Engineer: Which surface of the target does this antibody Fv cover? The target is an Arm DNA-binding domain-containing protein from Sphingomonadaceae: MPSDRPGLAGKTTILTYIQINAAKPREKAWTLSDSQSLYLVIQPNGSKLWRFNYRFLDKQKKLHLGGWPTISLAEARARRDEAKKKIANGIDPALDKKRARIAANGLPAMIGPVS
The starting binder, numbered sequentially along each chain, is: VH: EVQLVQSGAEVKKPGASVKVSCKASGYTFKYYEMYWVRQAPGQGLEWIGEIYPYYGKTNFNEKFKSRATLTVDTSTSTAYLELSSLRSEDTAVYYCARIDEGIYWGQGTLVTVSS VL: DIQMTQSPSSLSASVGDRVTITCKASQNINNALAWFQQKPGKAPKGLIYSASTLQSGVPSRFSGSGSGTDFTLTISSLQPEDFATYYCQQLLETPYTFGQGTKVEIK

Analyst: VH covers a target loop around I14, a patch at S35 and a helix bearing R77 and D81. VL sits mainly on the short helix from Y17 to A22. All structures and binding effects here are computed, not measured, and may be mistaken.

Engineer: The first round mutates VL N to Y at position 30 and S to N at 50. N30 touches target K24 and hydrogen-bonds to the A22 backbone, while S50 bonds to N21. Is predicted binding weaker or stronger?

Analyst: Far weaker, most likely, with no reliable placement on the target. Both small polar residues grow, which may spoil close-range bonds.

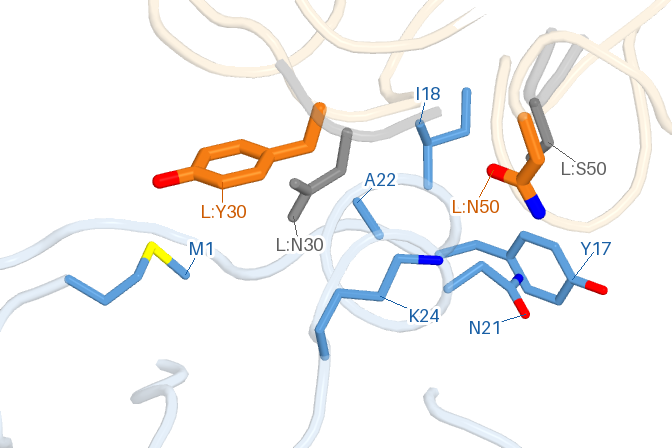
VL N30Y and S50N near target N21, A22 and K24, with old side chains gray, new ones orange and target residues blue. The close-ups each come from a single predicted structure, whose polar contacts are dashed; the description keeps to bonds found in a majority of the models.

Engineer: Take VH K to D at 57 with VL A to I at 32. K57 bonds to target T13 and rests on I14; A32 grazes I18 and A22. Is that deleterious?

Analyst: Yes, severely, by prediction. The binding arrangement becomes uncertain. Lost reach at 57 or crowding at 32 could be responsible.

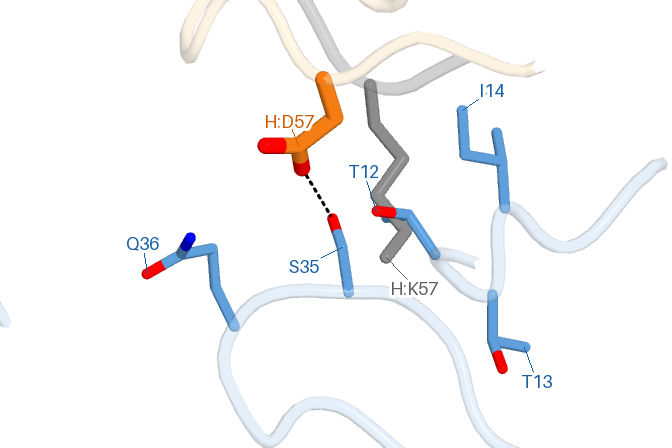
VH K57D near target T13, I14 and S35.

Engineer: Rate VH Y to F at 31 with D to E at 100. Y31 lies against target A74, R77 and A78, its backbone bonding to R77; D100 touches Y17.

Analyst: It hurts badly in the prediction, leaving no dependable complex. The contacts don't explain why removing a hydroxyl and adding a methylene cost so much.

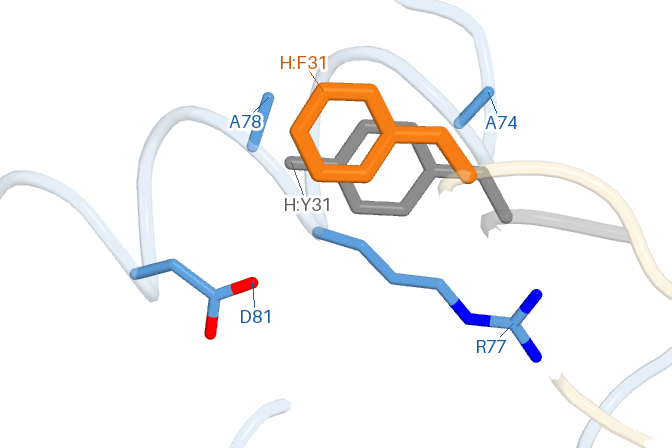
VH Y31F near target A74, R77, A78 and D81.

Engineer: What about VH Y to L at 35 with VL A to W at 32? Y35 only brushes target T16, as A32 does I18 and A22. Weaker or stronger?

Analyst: Much weaker is the expectation, with no settled docking. Tryptophan may not fit, though losing the VH ring could also matter.

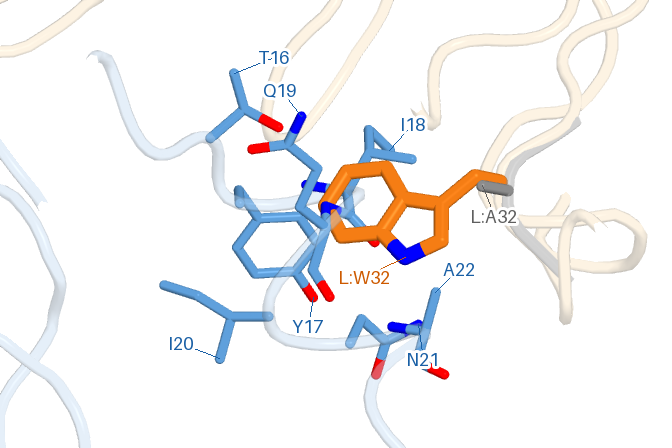
VL A32W, laid onto the earlier pose, near target I18, Q19 and A22.

Engineer: Is VL A to M at 32 deleterious alone, given alanine's slight contact with target I18 and A22?

Analyst: Yes, strongly, the prediction says, and the placement is again unreliable. All three larger residues accompany large losses, so I infer that this alanine has little room around it.

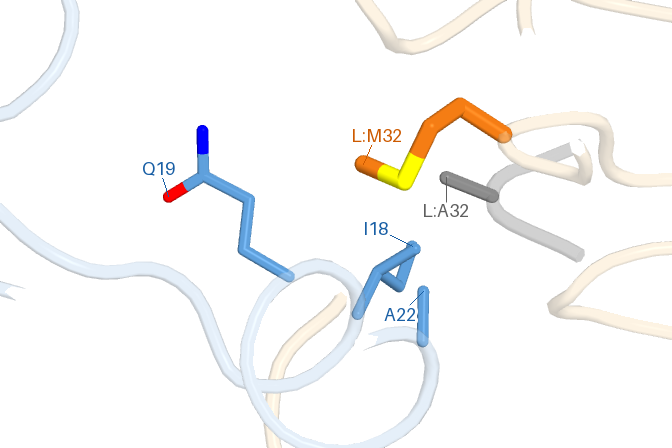
VL A32M near target I18, Q19 and A22.

Engineer: Rate VL S to D at 50 with E to L at 93. S50 bonds to target N21, and E93 forms a salt bridge with K11.

Analyst: It is predicted to hurt greatly, and no trustworthy structure emerges. Leucine cannot form that bridge, and aspartate may fit poorly where serine sits.

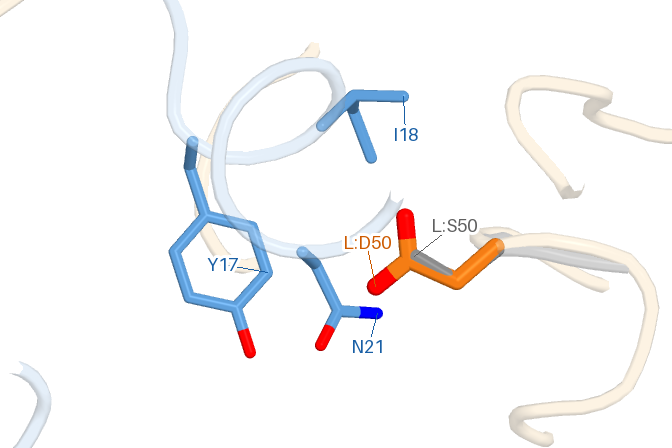
VL S50D, laid onto the earlier pose, near target Y17, I18 and N21.

Engineer: Now VH Y to F at 55 with T to G at 58. Y55 touches target S35 and Q36 and bonds to R80; T58 skims I14. Weaker or stronger?

Analyst: Weaker, most likely. F55 keeps S35 and Q36 but loses R80, and G58 makes no steady contact. VH E50 and K57 also leave target I14. The missing hydroxyl may matter, or glycine may loosen the loop.

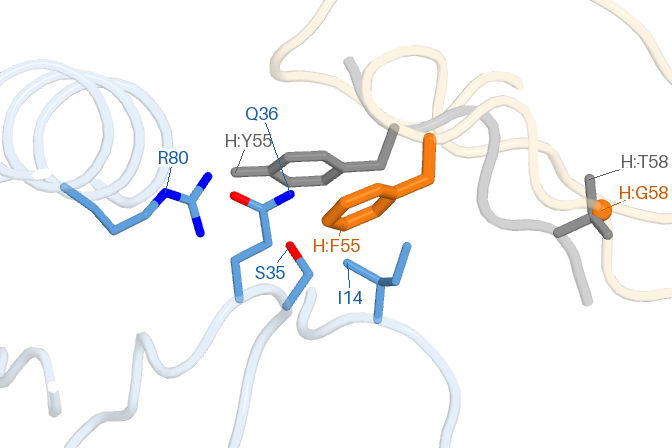
VH Y55F and T58G near target I14, S35, Q36 and R80.

Engineer: Is VH D to M at 100 with VL N to D at 30 deleterious? D100 touches target Y17, and N30 bonds to the A22 backbone beside K24.

Analyst: Yes, heavily, as modelled, with the docking left unresolved. Aspartate lacks asparagine's hydrogen-bond donor, which that backbone may need, but methionine could share the blame.

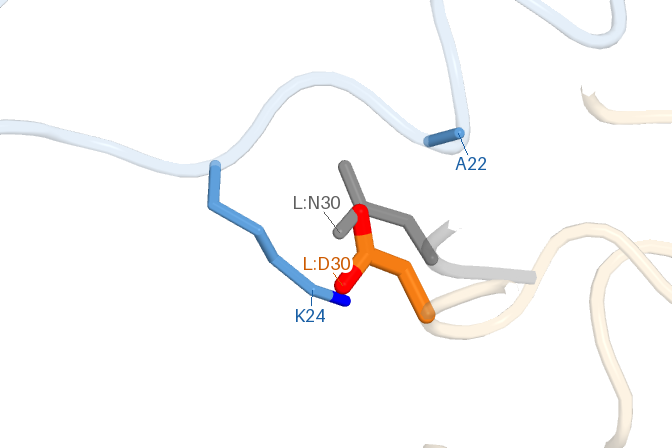
VL N30D near target A22 and K24.

Engineer: Rate VH Y to H at 32 with Y to V at 52. Y32 touches target A74; Y52 lies against I14 and R77 and bonds to R77.

Analyst: It is predicted to help, and becomes the baseline. H32 keeps A74, V52 touches I14 and R77 without the bond, and VH Y55 gains a bond to target D34. A compact hydrophobe may let the loop settle better, though this round can't separate the two mutations.

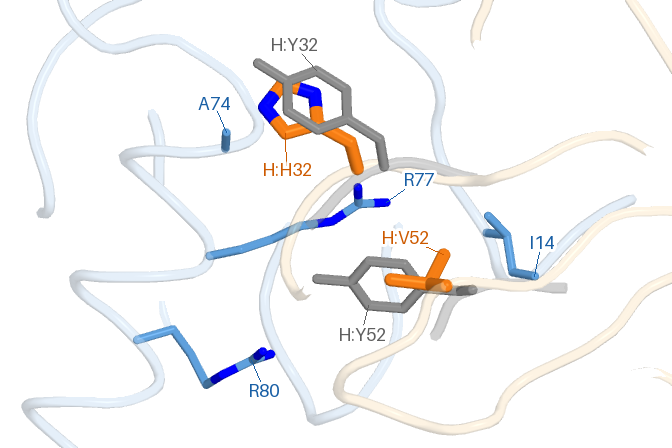
VH Y52V and Y32H near target I14, A74 and R77.

Engineer: Next is VH E to N at 33. The glutamate touches target T16 and forms a salt bridge with R77. Weaker or stronger?

Analyst: Stronger, most likely, and it carries forward. N33 hydrogen-bonds to both R77 and the L15 backbone. An amide can donate and accept, and is cheaper to bury than a charge, which may outweigh the lost bridge.

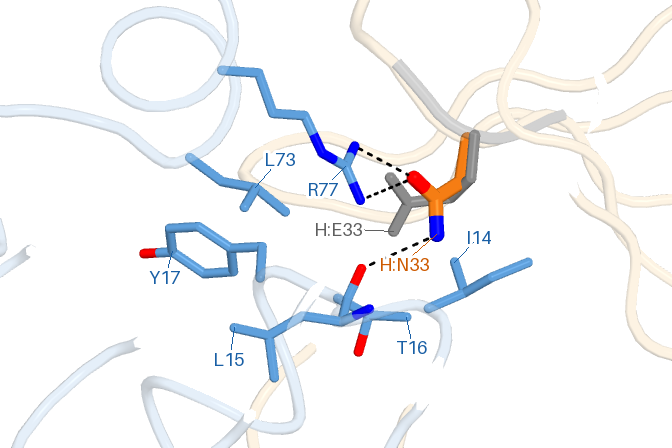
VH E33N near target L15, T16 and R77.

Engineer: Is VH V to F at 52 with VL S to R at 50 deleterious? V52 touches target I14 and R77; S50 bonds to N21.

Analyst: Yes, the predicted loss is large, with no credible placement. Either could crowd the interface. The starting design accommodates a ring at VH 52, whereas every replacement of VL S50 accompanies a loss, though never alone.

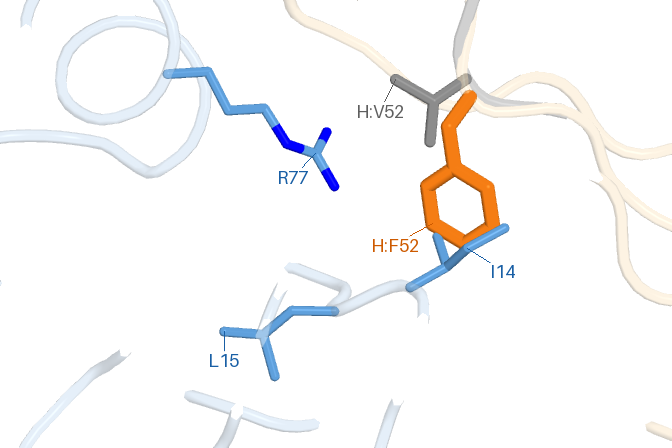
VH V52F, laid onto the earlier pose, near target I14, L15 and R77.

Engineer: Rate VH Y to W at 31 with I to L at 99. Y31 now also touches and bonds to target D81, alongside A74, R77 and A78. I99 grazes I18.

Analyst: Neutral by prediction, so the baseline stays. W31 keeps the packing and backbone bond to R77 but loses the D81 bond, while L99 reaches T16. Either ring seems able to cover this helix.

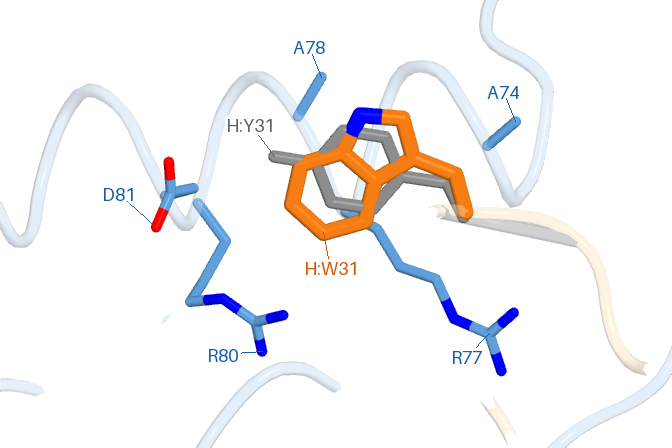
VH Y31W near target A74, R77, A78 and D81.

Engineer: Consider VH K to R at 57 with I to V at 99. K57 now rests only on target I14, and I99 skims I18. Weaker or stronger?

Analyst: Probably neither; predicted binding is roughly equal, and neither is kept. R57 adds S35, V99 still skims I18, and VH E101 gains a bond to target Y17. Both swaps largely preserve the chemistry, which may explain the tie.

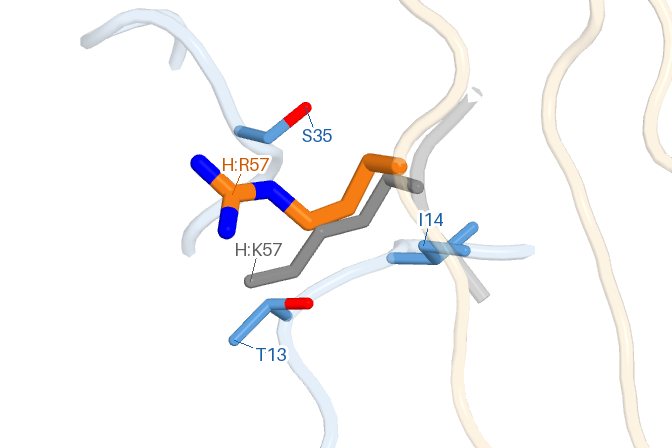
VH K57R near target T13, I14 and S35.

Engineer: Is reverting VH H to Y at 32 deleterious? The histidine touches target A74.

Analyst: No, it is predicted to be neutral, and H32 stays. Tyrosine makes the same contact, which suggests the earlier paired gain comes mainly from V52.

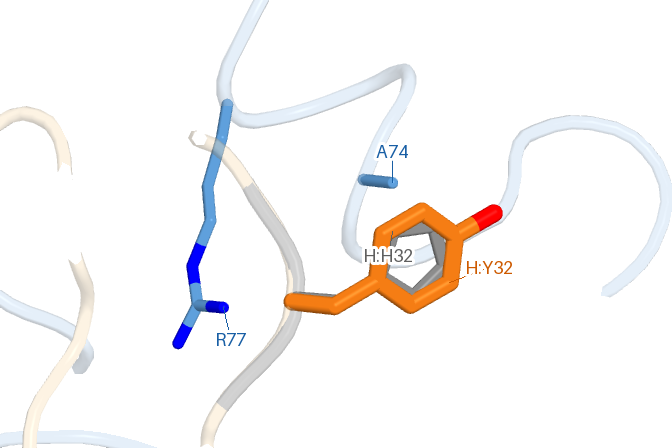
VH H32Y near target A74 and R77.

Engineer: Rate VH I to D at 99 alone, where isoleucine just brushes target I18.

Analyst: Neutral, as computed, so I99 remains. D99 grazes T16 and I18, while VL Y49 loses contact with target I18. With leucine, valine and aspartate all tolerated, this position probably contributes little.

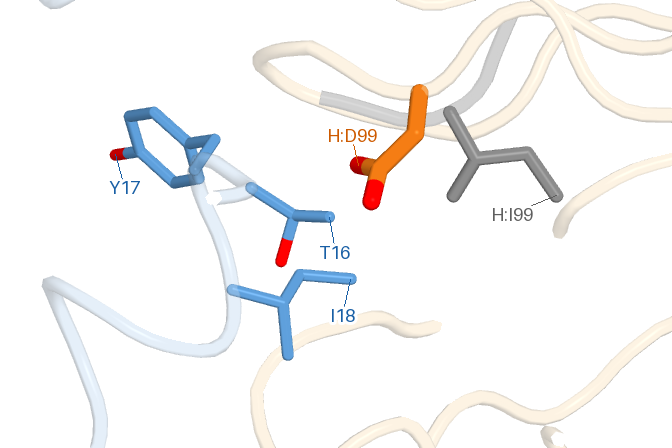
VH I99D near target T16, Y17 and I18.

Engineer: Take VH Y to R at 54 with K to Q at 57. Y54 lies against target D81, and K57 against I14. Weaker or stronger?

Analyst: Stronger, most likely, and both are kept. R54 forms a salt bridge with D81, Q57 keeps I14 and bonds to S35, and VH Y55 now touches and bonds to D81. Charge pairing and the new polar bonds are plausible reasons, but neither mutation is isolated.

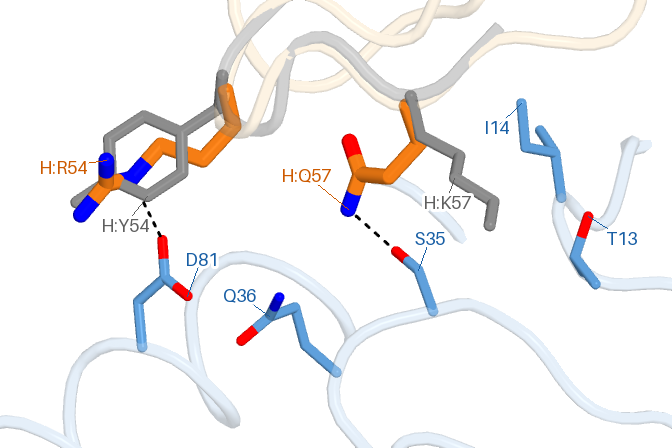
VH K57Q and Y54R near target I14, S35 and D81.

Engineer: Which design is best overall?

Analyst: That one, with VH H32, N33, V52, R54 and Q57 and an unchanged VL. It is predicted to bind far better than the start, with a confidently modelled interface: VH: EVQLVQSGAEVKKPGASVKVSCKASGYTFKYHNMYWVRQAPGQGLEWIGEIVPRYGQTNFNEKFKSRATLTVDTSTSTAYLELSSLRSEDTAVYYCARIDEGIYWGQGTLVTVSS VL: DIQMTQSPSSLSASVGDRVTITCKASQNINNALAWFQQKPGKAPKGLIYSASTLQSGVPSRFSGSGSGTDFTLTISSLQPEDFATYYCQQLLETPYTFGQGTKVEIK

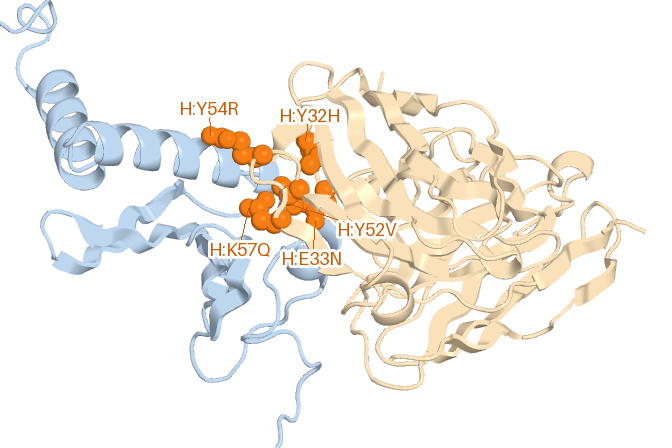
The whole final complex, with the target pale blue, the binder pale orange and side chains that differ from the start as orange spheres.

Engineer: So what does this target want from a binder?

Analyst: In VH, the predictions favor an amide at 33 linking target L15 and R77, and a compact hydrophobe at 52 against I14. They also favor R54 facing target D81 together with Q57 at S35. Tyrosine or tryptophan at 31 covers the target helix, Y55 supplies a hydroxyl to D81, and D100 and E101 flank Y17. Position 32 takes either ring tested, and 99 is permissive.

In VL, they favor keeping N30 and S50, which bond to target A22 and N21, and a small residue at 32. The unvaried Y49 and L91 cover target I18, while Y96 and the L92 backbone bond to Q19.

The clearest thing to avoid is bulk at VL 32. Replacing VL N30, VL S50 or VH D100, or removing the hydroxyl at VH 31 or 55, also looks risky, although that evidence comes only from paired mutations.